Interviewer: What chemical problem does this site pose?

Designer: The target is an arsenate reductase from Flavobacteriaceae. The site mixes aromatic and aliphatic side chains with charges of both signs, so an antibody Fv has to cover greasy surface while accommodating polar groups. Structures and outcomes here are all computed, from comparisons of predicted interfaces, and nothing is measured.

Interviewer: The target sequence is: MIVIYQHPKCKAAKKCVKILETDFKQNQEVTYEGLDVTEEDLKRIIKILDCKPIDLIKLGHTIWKTLLRFIDFSDDELIKVMLHYPLIIKSPIVINGNKAVIGRPPELIKHII

The starting Fv is: VH: EVQLQESGPSLVKPSQTLSLTCSVTGDSVSRRVWSWIRKFPGNKLEYMGYISSEGETNYHPSLKSRISITRDTSKNQYYLQLNSVTTEDTATYYCARNSMYYWGQGTSVTVSS VL: DIVLTQSPATLSVTPGDSVSLSCRASQSVPFLLHWYQQKSHESPRLLIKYADTRVSGIPSRFSGSGSGTDFTLSINSVETEDFGMYFCQQLASPNSTFGGGTKLEIK

Computed backbone of the complex, before any changes:
Amino acid sequence: MIVIYQHPKCKAAKKCVKILETDFKQNQEVTYEGLDVTEEDLKRIIKILDCKPIDLIKLGHTIWKTLLRFIDFSDDELIKVMLHYPLIIKSPIVINGNKAVIGRPPELIKHII
Amino acid sequence: EVQLQESGPSLVKPSQTLSLTCSVTGDSVSRRVWSWIRKFPGNKLEYMGYISSEGETNYHPSLKSRISITRDTSKNQYYLQLNSVTTEDTATYYCARNSMYYWGQGTSVTVSS
Amino acid sequence: DIVLTQSPATLSVTPGDSVSLSCRASQSVPFLLHWYQQKSHESPRLLIKYADTRVSGIPSRFSGSGSGTDFTLSINSVETEDFGMYFCQQLASPNSTFGGGTKLEIK
């Protein structure tokens, strides 16, 4: 089962699905989730991605650029920030079992198939 | 252990410029966001502004025309300059790391002729 | 600017009483709110960060709660060293602001 975490109307997520359907002929079921996730889900996603919390943040987002980057957050605090400001989370995040990738560019899903 | 220490004059005449120094030990001025806060008679606190690790500044709108926050990374110091002071600038001035865990001891400044 | 209204302005209590101090924001500050204690002739001391997280070394009788616009600092069984000023601060805008303070004094 492939799970795609995305913001509404994410074009990159649509491209990821197209690559799965046309280039890899995937028969696995695809499930979609929003990025307004629980703390437990976010920690699990970070663990599967094997990244730091900062790696999930859209550093170009207005809320980050004008406010949040000037606050000294620990990794655990960054997770709380993402729970309260989910729009700063990079989209899409594609999970296939114990493998995951941020689908930007969408072609990166090739590494988890 | 991080320590901050304010230094400068305790008495400034109206229309002059108030200049304060914050000396930092146990941390690097270049790696954090550093702020100035003042406490007026009557226990009112005002966040005056900050200087970021990249040298960007942000100031309270009411002070923007006469405040300057600068730093000298080789001396591990940062500075407050407040131009054209009046008796209403009489306050205790604090330097602080922007996580607000570390504060200087404060320095009392009186503006009087 | 986000205005923080603290109430009451003064709270007179006997040691051993439990108290709650209020901080109300003029607009939402989701969880980006700090609480400070300031005793006479001392610098402000951070007690609670991010609405509810007690800073290391702060006694467990202090706790914070709330989100959005309404925040509370609770002191369970006030001790004599707790008397002084208490301030809240919002960090939810680039122009950070403090509340007007609550004075905790002996009855």
């Amino acid at each position: 089962m492939i799970v795609i975490y995305q913001h509404p109307k994410c074009k990159a997520a649509k491209k990821c699905v197209k690559i799965l359907e046309t280039d890899f002929k995937q028969n696995q079921e695809v499930t979609y989730e929003g990025l307004d996730v629980t703390e437990e889900d976010l920690k699990r996603i970070i663990k599967i991605l094997d990244c730091k919390p900062i790696d999930l943040i859209k550093l170009g987002h207005t809320i980050w650029k004008t406010l949040l980057r000037f606050i000294d957050f620990s990794d655990d605090e960054l997770i709380k920030v993402m729970l309260h400001y989910p729009l700063i989370i990079k989209s899409p995040i594609v999970i296939n079992g114990n493998k995951a990738v941020i689908g930007r560019p969408p072609e990166l899903i090739k590494h988890i198939i | 252990e991080v320590q901050l220490q304010e230094s400068g004059p305790s008495l400034v005449k109206p229309s002059q410029t108030l200049s304060l120094t914050c000396s930092v030990t146990g941390d690097s001025v270049s790696r954090r966001v550093w702020s100035w806060i003042r406490k007026f008679p009557g226990n009112k606190l005002e966040y005056m502004g900050y200087i970021s690790s990249e040298g960007e500044t942000n100031y309270h709108p009411s002070l923007k025309s006469r405040i300057s926050i600068t730093r000298d990374t080789s001396k591990n110091q940062y500075y407050l300059q407040l131009n054209s002071v009046t008796t209403e600038d009489t306050a205790t001035y604090y330097c602080a790391r922007n996580s607000m865990y570390y504060w200087g001891q404060g320095t009392s400044v009186t503006v009087s002729s | 600017d986000i205005v923080l209204t603290q109430s009451p302005a003064t709270l007179s209590v006997t040691p051993g009483d439990s108290v709650s101090l209020s901080c109300r924001a003029s607009q939402s500050v989701p969880f980006l709110l700090h609480w400070y204690q300031q005793k006479s002739h001392e610098s402000p001391r951070l007690l609670i960060k991010y609405a509810d997280t007690r800073v290391s070394g702060i006694p467990s009788r202090f706790s914070g709660s709330g989100s959005g616009t309404d925040f509370t600092l609770s002191i369970n069984s006030v001790e004599t060293e707790d008397f002084g000023m208490y301030f809240c601060q919002q960090l939810a805008s680039p122009n950070s602001t403090f509340g007007g303070g609550t004075k905790l004094e002996i009855k």

Numbering is sequential along each chain. H: and L: mark the heavy and light chains, and target residues have no prefix. What does L:L32I do?

Designer: L:Leu32, in CDR-L1, rests against Phe73 and Tyr85. The swap scores far below the starting design, and no reliable pose emerges. Isoleucine is just as greasy but branches nearer the backbone, so shape probably matters here.

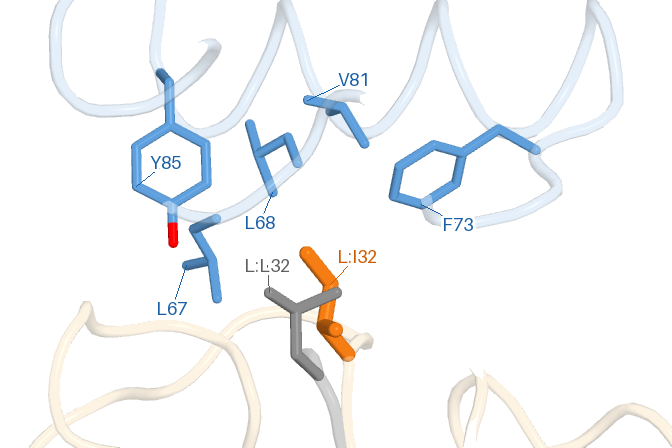
L:L32I near Leu67, Leu68, Phe73, Val81 and Tyr85, with the old side chain gray, the new one orange and target residues blue. Only one of the repeated predictions is pictured each time, with dashes for its possible hydrogen bonds; the text goes by what most predictions agree on, which may be fewer bonds.

Interviewer: And H:Y50N?

Designer: H:Tyr50, in CDR-H2, lies against Phe70. The swap is predicted to be neutral, so the parent sequence, meaning the best so far, stays. Asparagine only grazes Phe70, whose other heavy-chain neighbors may be enough to hold it.

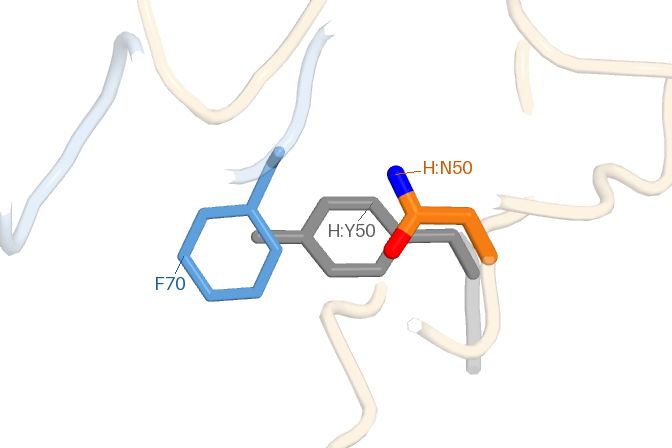
H:Y50N beside Phe70.

Interviewer: What about L:F31Q with L:K49H?

Designer: L:Phe31, in CDR-L1, covers the helical residues Lys80, Val81 and His84, while framework L:Lys49 forms a salt bridge with Glu77. Together the swaps are predicted to weaken binding greatly. The pose becomes uncertain, and losing the ring, the charge or both could be responsible.

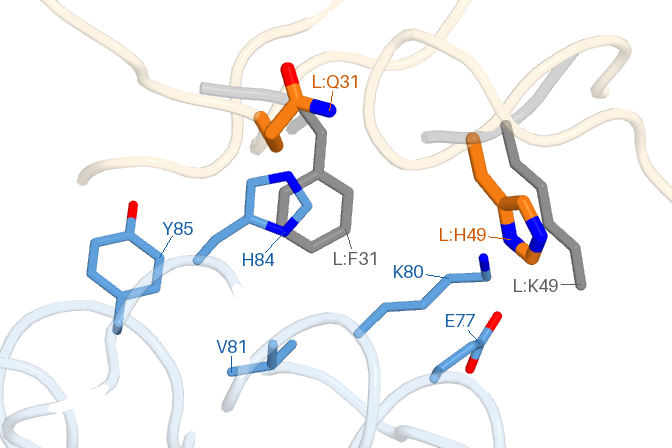
L:F31Q and L:K49H with Glu77, Lys80, Val81, His84 and Tyr85.

Interviewer: How does H:M100Q fare?

Designer: H:Met100, in CDR-H3, has no consistent contact with the target. The swap scores above the parent sequence and is carried forward. Glutamine makes no steady contact either, but L:Tyr50 gains a hydrogen bond to the Asp72 backbone. The effect is presumably indirect.

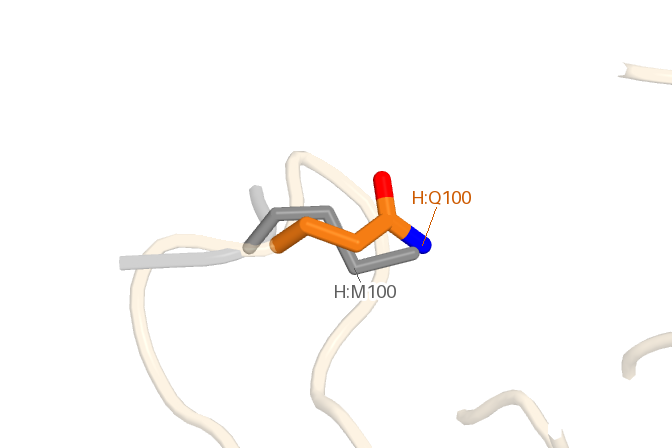
H:M100Q, with no target residue close enough to draw.

Interviewer: What happens with H:Y50A?

Designer: This removes the ring lying on Phe70. It scores level with the parent sequence and is not kept. Alanine hardly reaches Phe70, and H:Glu54 and H:Glu56 lose salt bridges to Arg69. However, H:Glu56 now nestles against Arg69 and Phe70, and H:Val33 against Asp72, which may compensate.

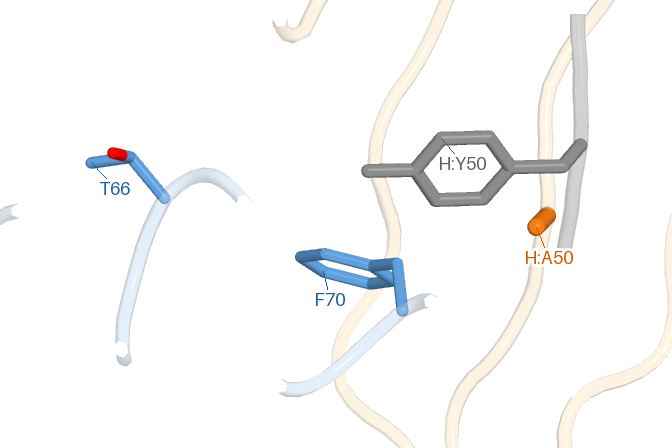
H:Y50A with Thr66 and Phe70.

Interviewer: And L:F31V?

Designer: It replaces the ring over Lys80, Val81 and His84. The variant is expected to be a much weaker binder, and has no dependable pose. Valine is hydrophobic but probably too small to span that helical surface.

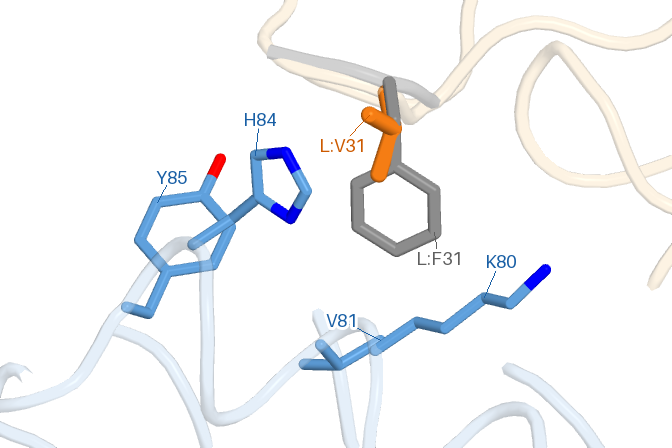
L:F31V facing Lys80, Val81, His84 and Tyr85.

Interviewer: What does L:P94L do?

Designer: L:Pro94, in CDR-L3, just brushes Thr66 and Leu67. The swap is computed to be strongly unfavorable. Leucine touches them just as lightly, while L:Tyr50 loses its hydrogen bond to Asp72. Proline may hold the loop in a shape that helps seat the light chain.

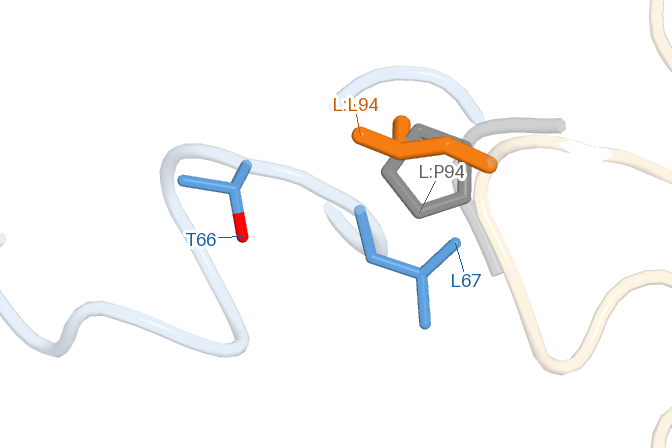
L:P94L near Thr66 and Leu67.

Interviewer: How about H:Y50F?

Designer: This takes the hydroxyl off the ring against Phe70. It is predicted to be beneficial and joins the parent sequence. Phenylalanine keeps the packing, although H:Glu54 loses its salt bridge to Arg69. Perhaps the hydroxyl carries a burial cost that offsets the ring's benefit, which would explain why asparagine and alanine match tyrosine.

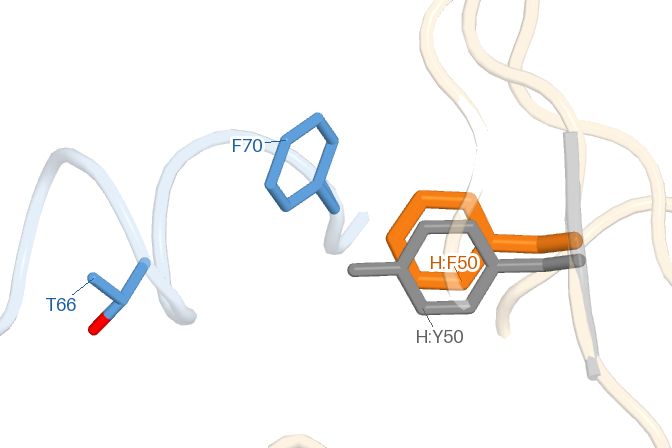
H:Y50F with Thr66 and Phe70.

Interviewer: And H:V33A?

Designer: H:Val33, in CDR-H1, also presses on Phe70. The swap is predicted to be neutral, and valine stays. Alanine makes only glancing contact, while the H:Glu54 salt bridge to Arg69 returns. Valine's packing seems modest enough to trade away.

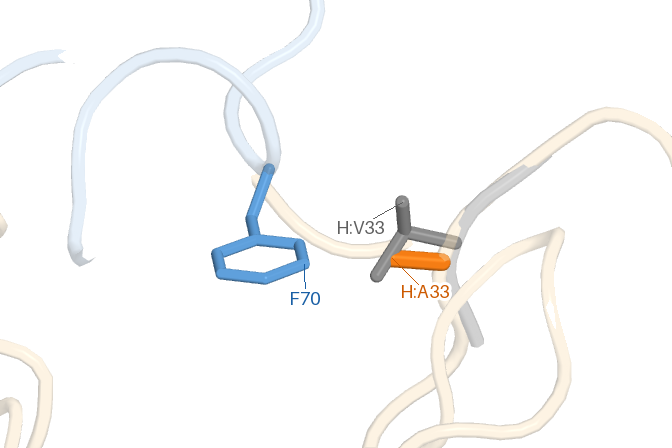
H:V33A beside Phe70.

Interviewer: What comes of L:Y50N?

Designer: L:Tyr50, in CDR-L2, lies across Ile71, Phe73 and Glu77 and hydrogen-bonds to the Asp72 backbone. The swap is predicted to weaken binding. Asparagine is left with a hydrogen bond to Glu77, and L:Phe31 loses its packing against Lys80. That polar contact apparently cannot replace a broad ring.

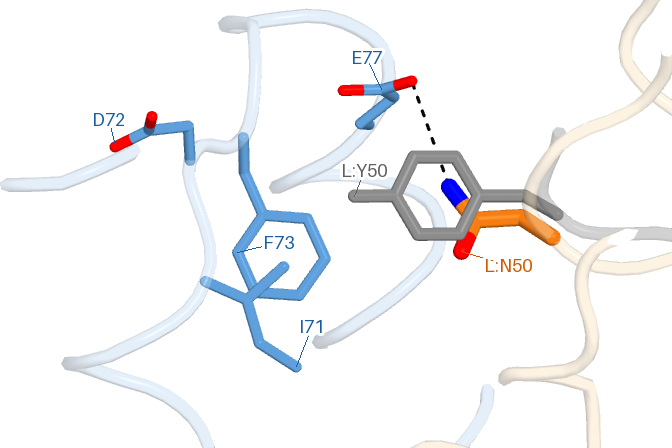
L:Y50N with Ile71, Asp72, Phe73 and Glu77.

Interviewer: What about H:F50V with L:L91P?

Designer: H:Phe50 sits on Phe70, and L:Leu91, in CDR-L3, skims Leu67 and Ile71. The pair scores far below the parent sequence. Valine still meets Phe70, joined by H:Glu56 and H:Asn58, while proline skims only Ile71. A salt bridge from H:Arg97 to Asp72 disappears, as does L:Tyr50's packing against Ile71. Proline may distort the loop, but the swaps cannot be judged separately.

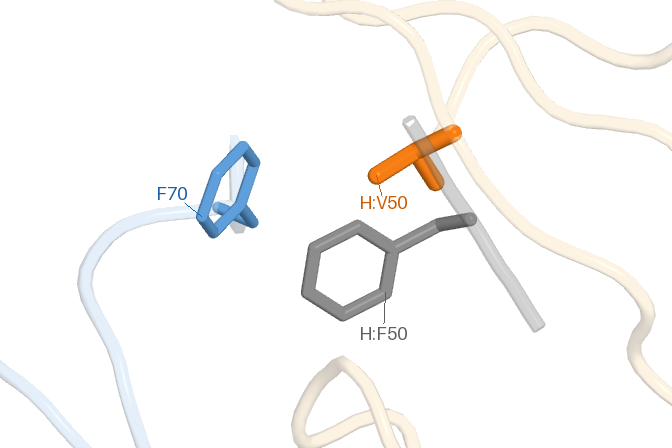
H:F50V beside Phe70.

Interviewer: And L:Y50D with L:A92V?

Designer: L:Tyr50 spans Ile71, Asp72, Phe73 and Glu77, whereas L:Ala92, in CDR-L3, scarcely touches Leu67. The combination is predicted to be highly deleterious. Aspartate sits against Glu77, bringing negative charges together, and valine grazes Leu67 and Tyr85. Repulsion and the lost ring are plausible causes, though valine may contribute.

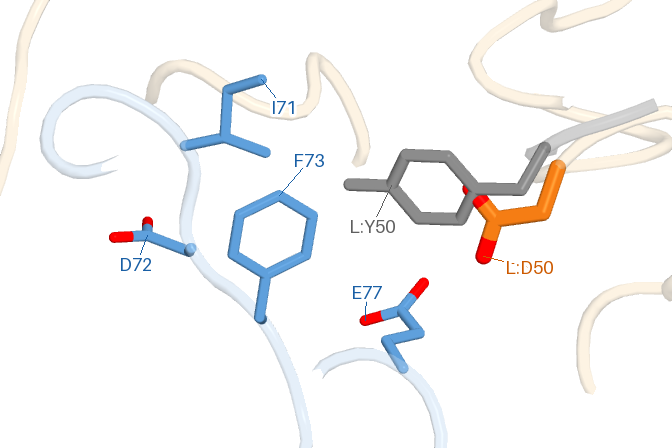
L:Y50D with Ile71, Asp72, Phe73 and Glu77.

Interviewer: How does L:Y50S do?

Designer: It changes that same tyrosine, over Ile71 through Phe73 and Glu77, to a small alcohol. The result is expected to be a far weaker binder. Serine hydrogen-bonds to Glu77, and H:Glu54 regains Arg69, but the ring's packing and backbone bond are gone. A hydroxyl alone seems insufficient.

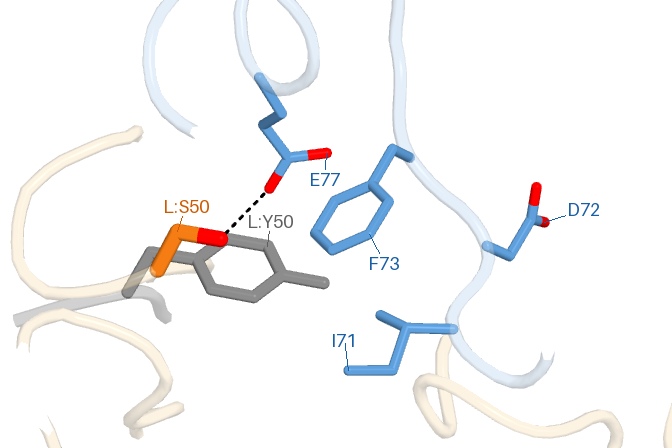
L:Y50S with Ile71, Asp72, Phe73 and Glu77.

Interviewer: What happens with L:F31L and L:L32R together?

Designer: L:Phe31 covers Lys80, Val81 and His84, and L:Leu32 meets Phe73 and Tyr85. This trial is computed to be very unfavorable, with no trustworthy pose. It removes a ring and puts a charge into a greasy patch, and either could do the damage.

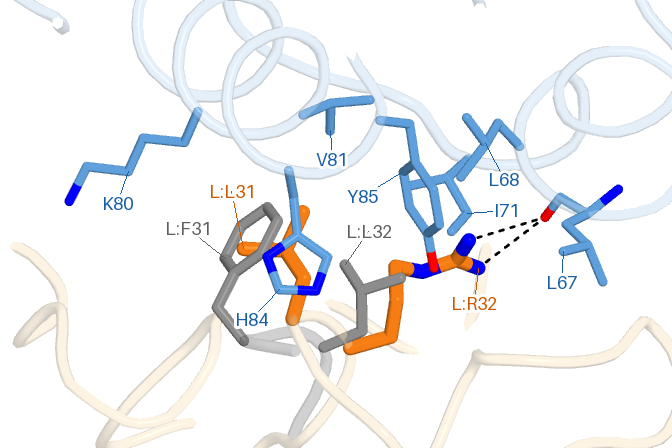
L:F31L and L:L32R amid Leu67, Leu68, Ile71, Lys80, Val81, His84 and Tyr85.

Interviewer: And H:V33M?

Designer: It lengthens a side chain that touches Phe70. The swap scores below the parent sequence. Methionine keeps that contact, but H:Arg97 loses Asp72 and H:Asn98 loses its hydrogen bond to the Phe70 backbone. The extra length may push CDR-H3 away from the target loop.

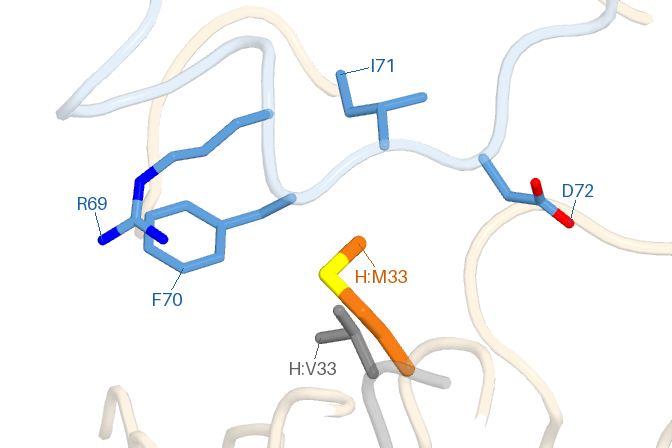
H:V33M with Arg69, Phe70, Ile71 and Asp72.

Interviewer: What about H:V33W?

Designer: Here the valine against Phe70 becomes a large aromatic. Binding is predicted to weaken sharply. Tryptophan still contacts Phe70, but the H:Arg97 salt bridge to Asp72 is lost. With alanine tolerated and methionine unfavorable, limited room is the likely explanation.

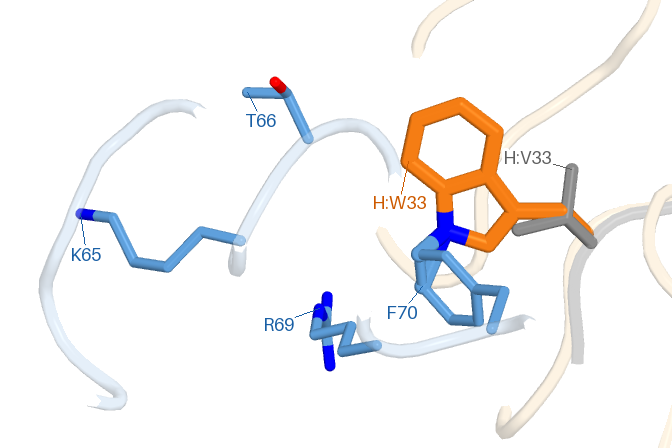
H:V33W with Lys65, Thr66, Arg69 and Phe70, the old binder overlaid on the new pose.

Interviewer: How does L:L32F fare?

Designer: It puts a ring where leucine meets Phe73 and Tyr85. The variant scores far below the parent sequence. Phenylalanine keeps those partners and adds Leu68 and Ile71, and L:Pro94 settles onto Leu67, but L:Tyr50 loses Ile71. The ring may crowd its neighbor, though the contacts do not fully explain so large a drop.

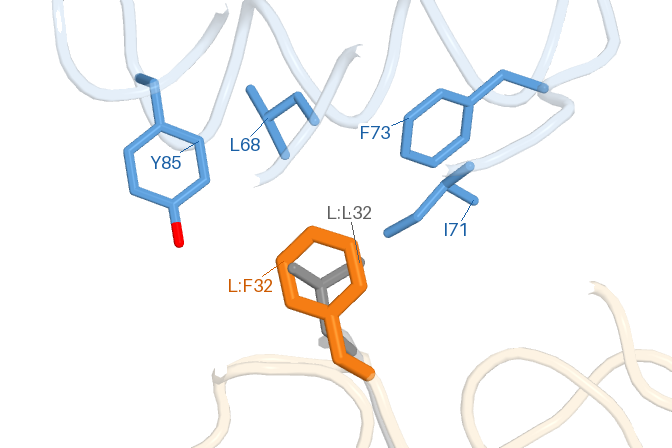
L:L32F among Leu68, Ile71, Phe73 and Tyr85.

Interviewer: And H:Y101A with L:P30K?

Designer: H:Tyr101, in CDR-H3, has no lasting target contact, and L:Pro30, in CDR-L1, leans on His84. The pair is predicted to strengthen binding and is kept. Alanine also makes no steady contact, while lysine lies along His84 and Tyr85 and hydrogen-bonds to the His84 backbone. Its long chain and polar tip plausibly suit this helix end, but neither swap is tested alone.

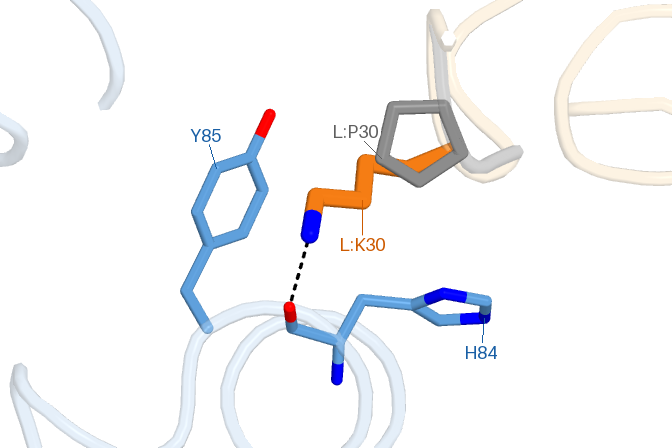
L:P30K with His84 and Tyr85.

Interviewer: Which design comes out best overall?

Designer: The one carrying H:M100Q, H:Y50F, H:Y101A and L:P30K. It scores far above the start, with a confidently predicted interface.

Its sequence is: VH: EVQLQESGPSLVKPSQTLSLTCSVTGDSVSRRVWSWIRKFPGNKLEYMGFISSEGETNYHPSLKSRISITRDTSKNQYYLQLNSVTTEDTATYYCARNSQAYWGQGTSVTVSS VL: DIVLTQSPATLSVTPGDSVSLSCRASQSVKFLLHWYQQKSHESPRLLIKYADTRVSGIPSRFSGSGSGTDFTLSINSVETEDFGMYFCQQLASPNSTFGGGTKLEIK

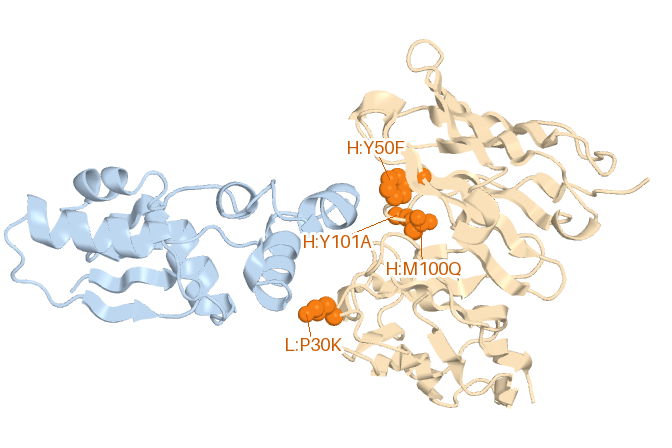
The final complex, with the target pale blue, the binder pale orange and side chains that differ from the start as orange spheres.

Interviewer: So what does this target want from a binder?

Designer: The predictions favor a closely fitted light-chain core: phenylalanine at L:31 over Lys80, Val81 and His84, leucine at L:32 against Phe73 and Tyr85, and tyrosine at L:50, whose ring packs and whose hydroxyl can offer a hydrogen bond. They also favor keeping L:Pro94. Around Phe70, they prefer phenylalanine at H:50 and something small at H:33. Away from direct contact, they favor glutamine at H:100, while L:Lys30 and H:Ala101 are supported only as a pair.

The modelled interface also pairs H:Glu56 with Arg69, H:Arg97 with Asp72, L:Lys49 with Glu77 and L:Asp52 with Lys80, while H:Asn98 bonds to the Phe70 backbone, though none of these binder residues is swapped alone. The predictions argue against shrinking the light-chain rings, reshaping L:Leu32 or adding bulk at H:33, and more tentatively against putting an acid beside Glu77.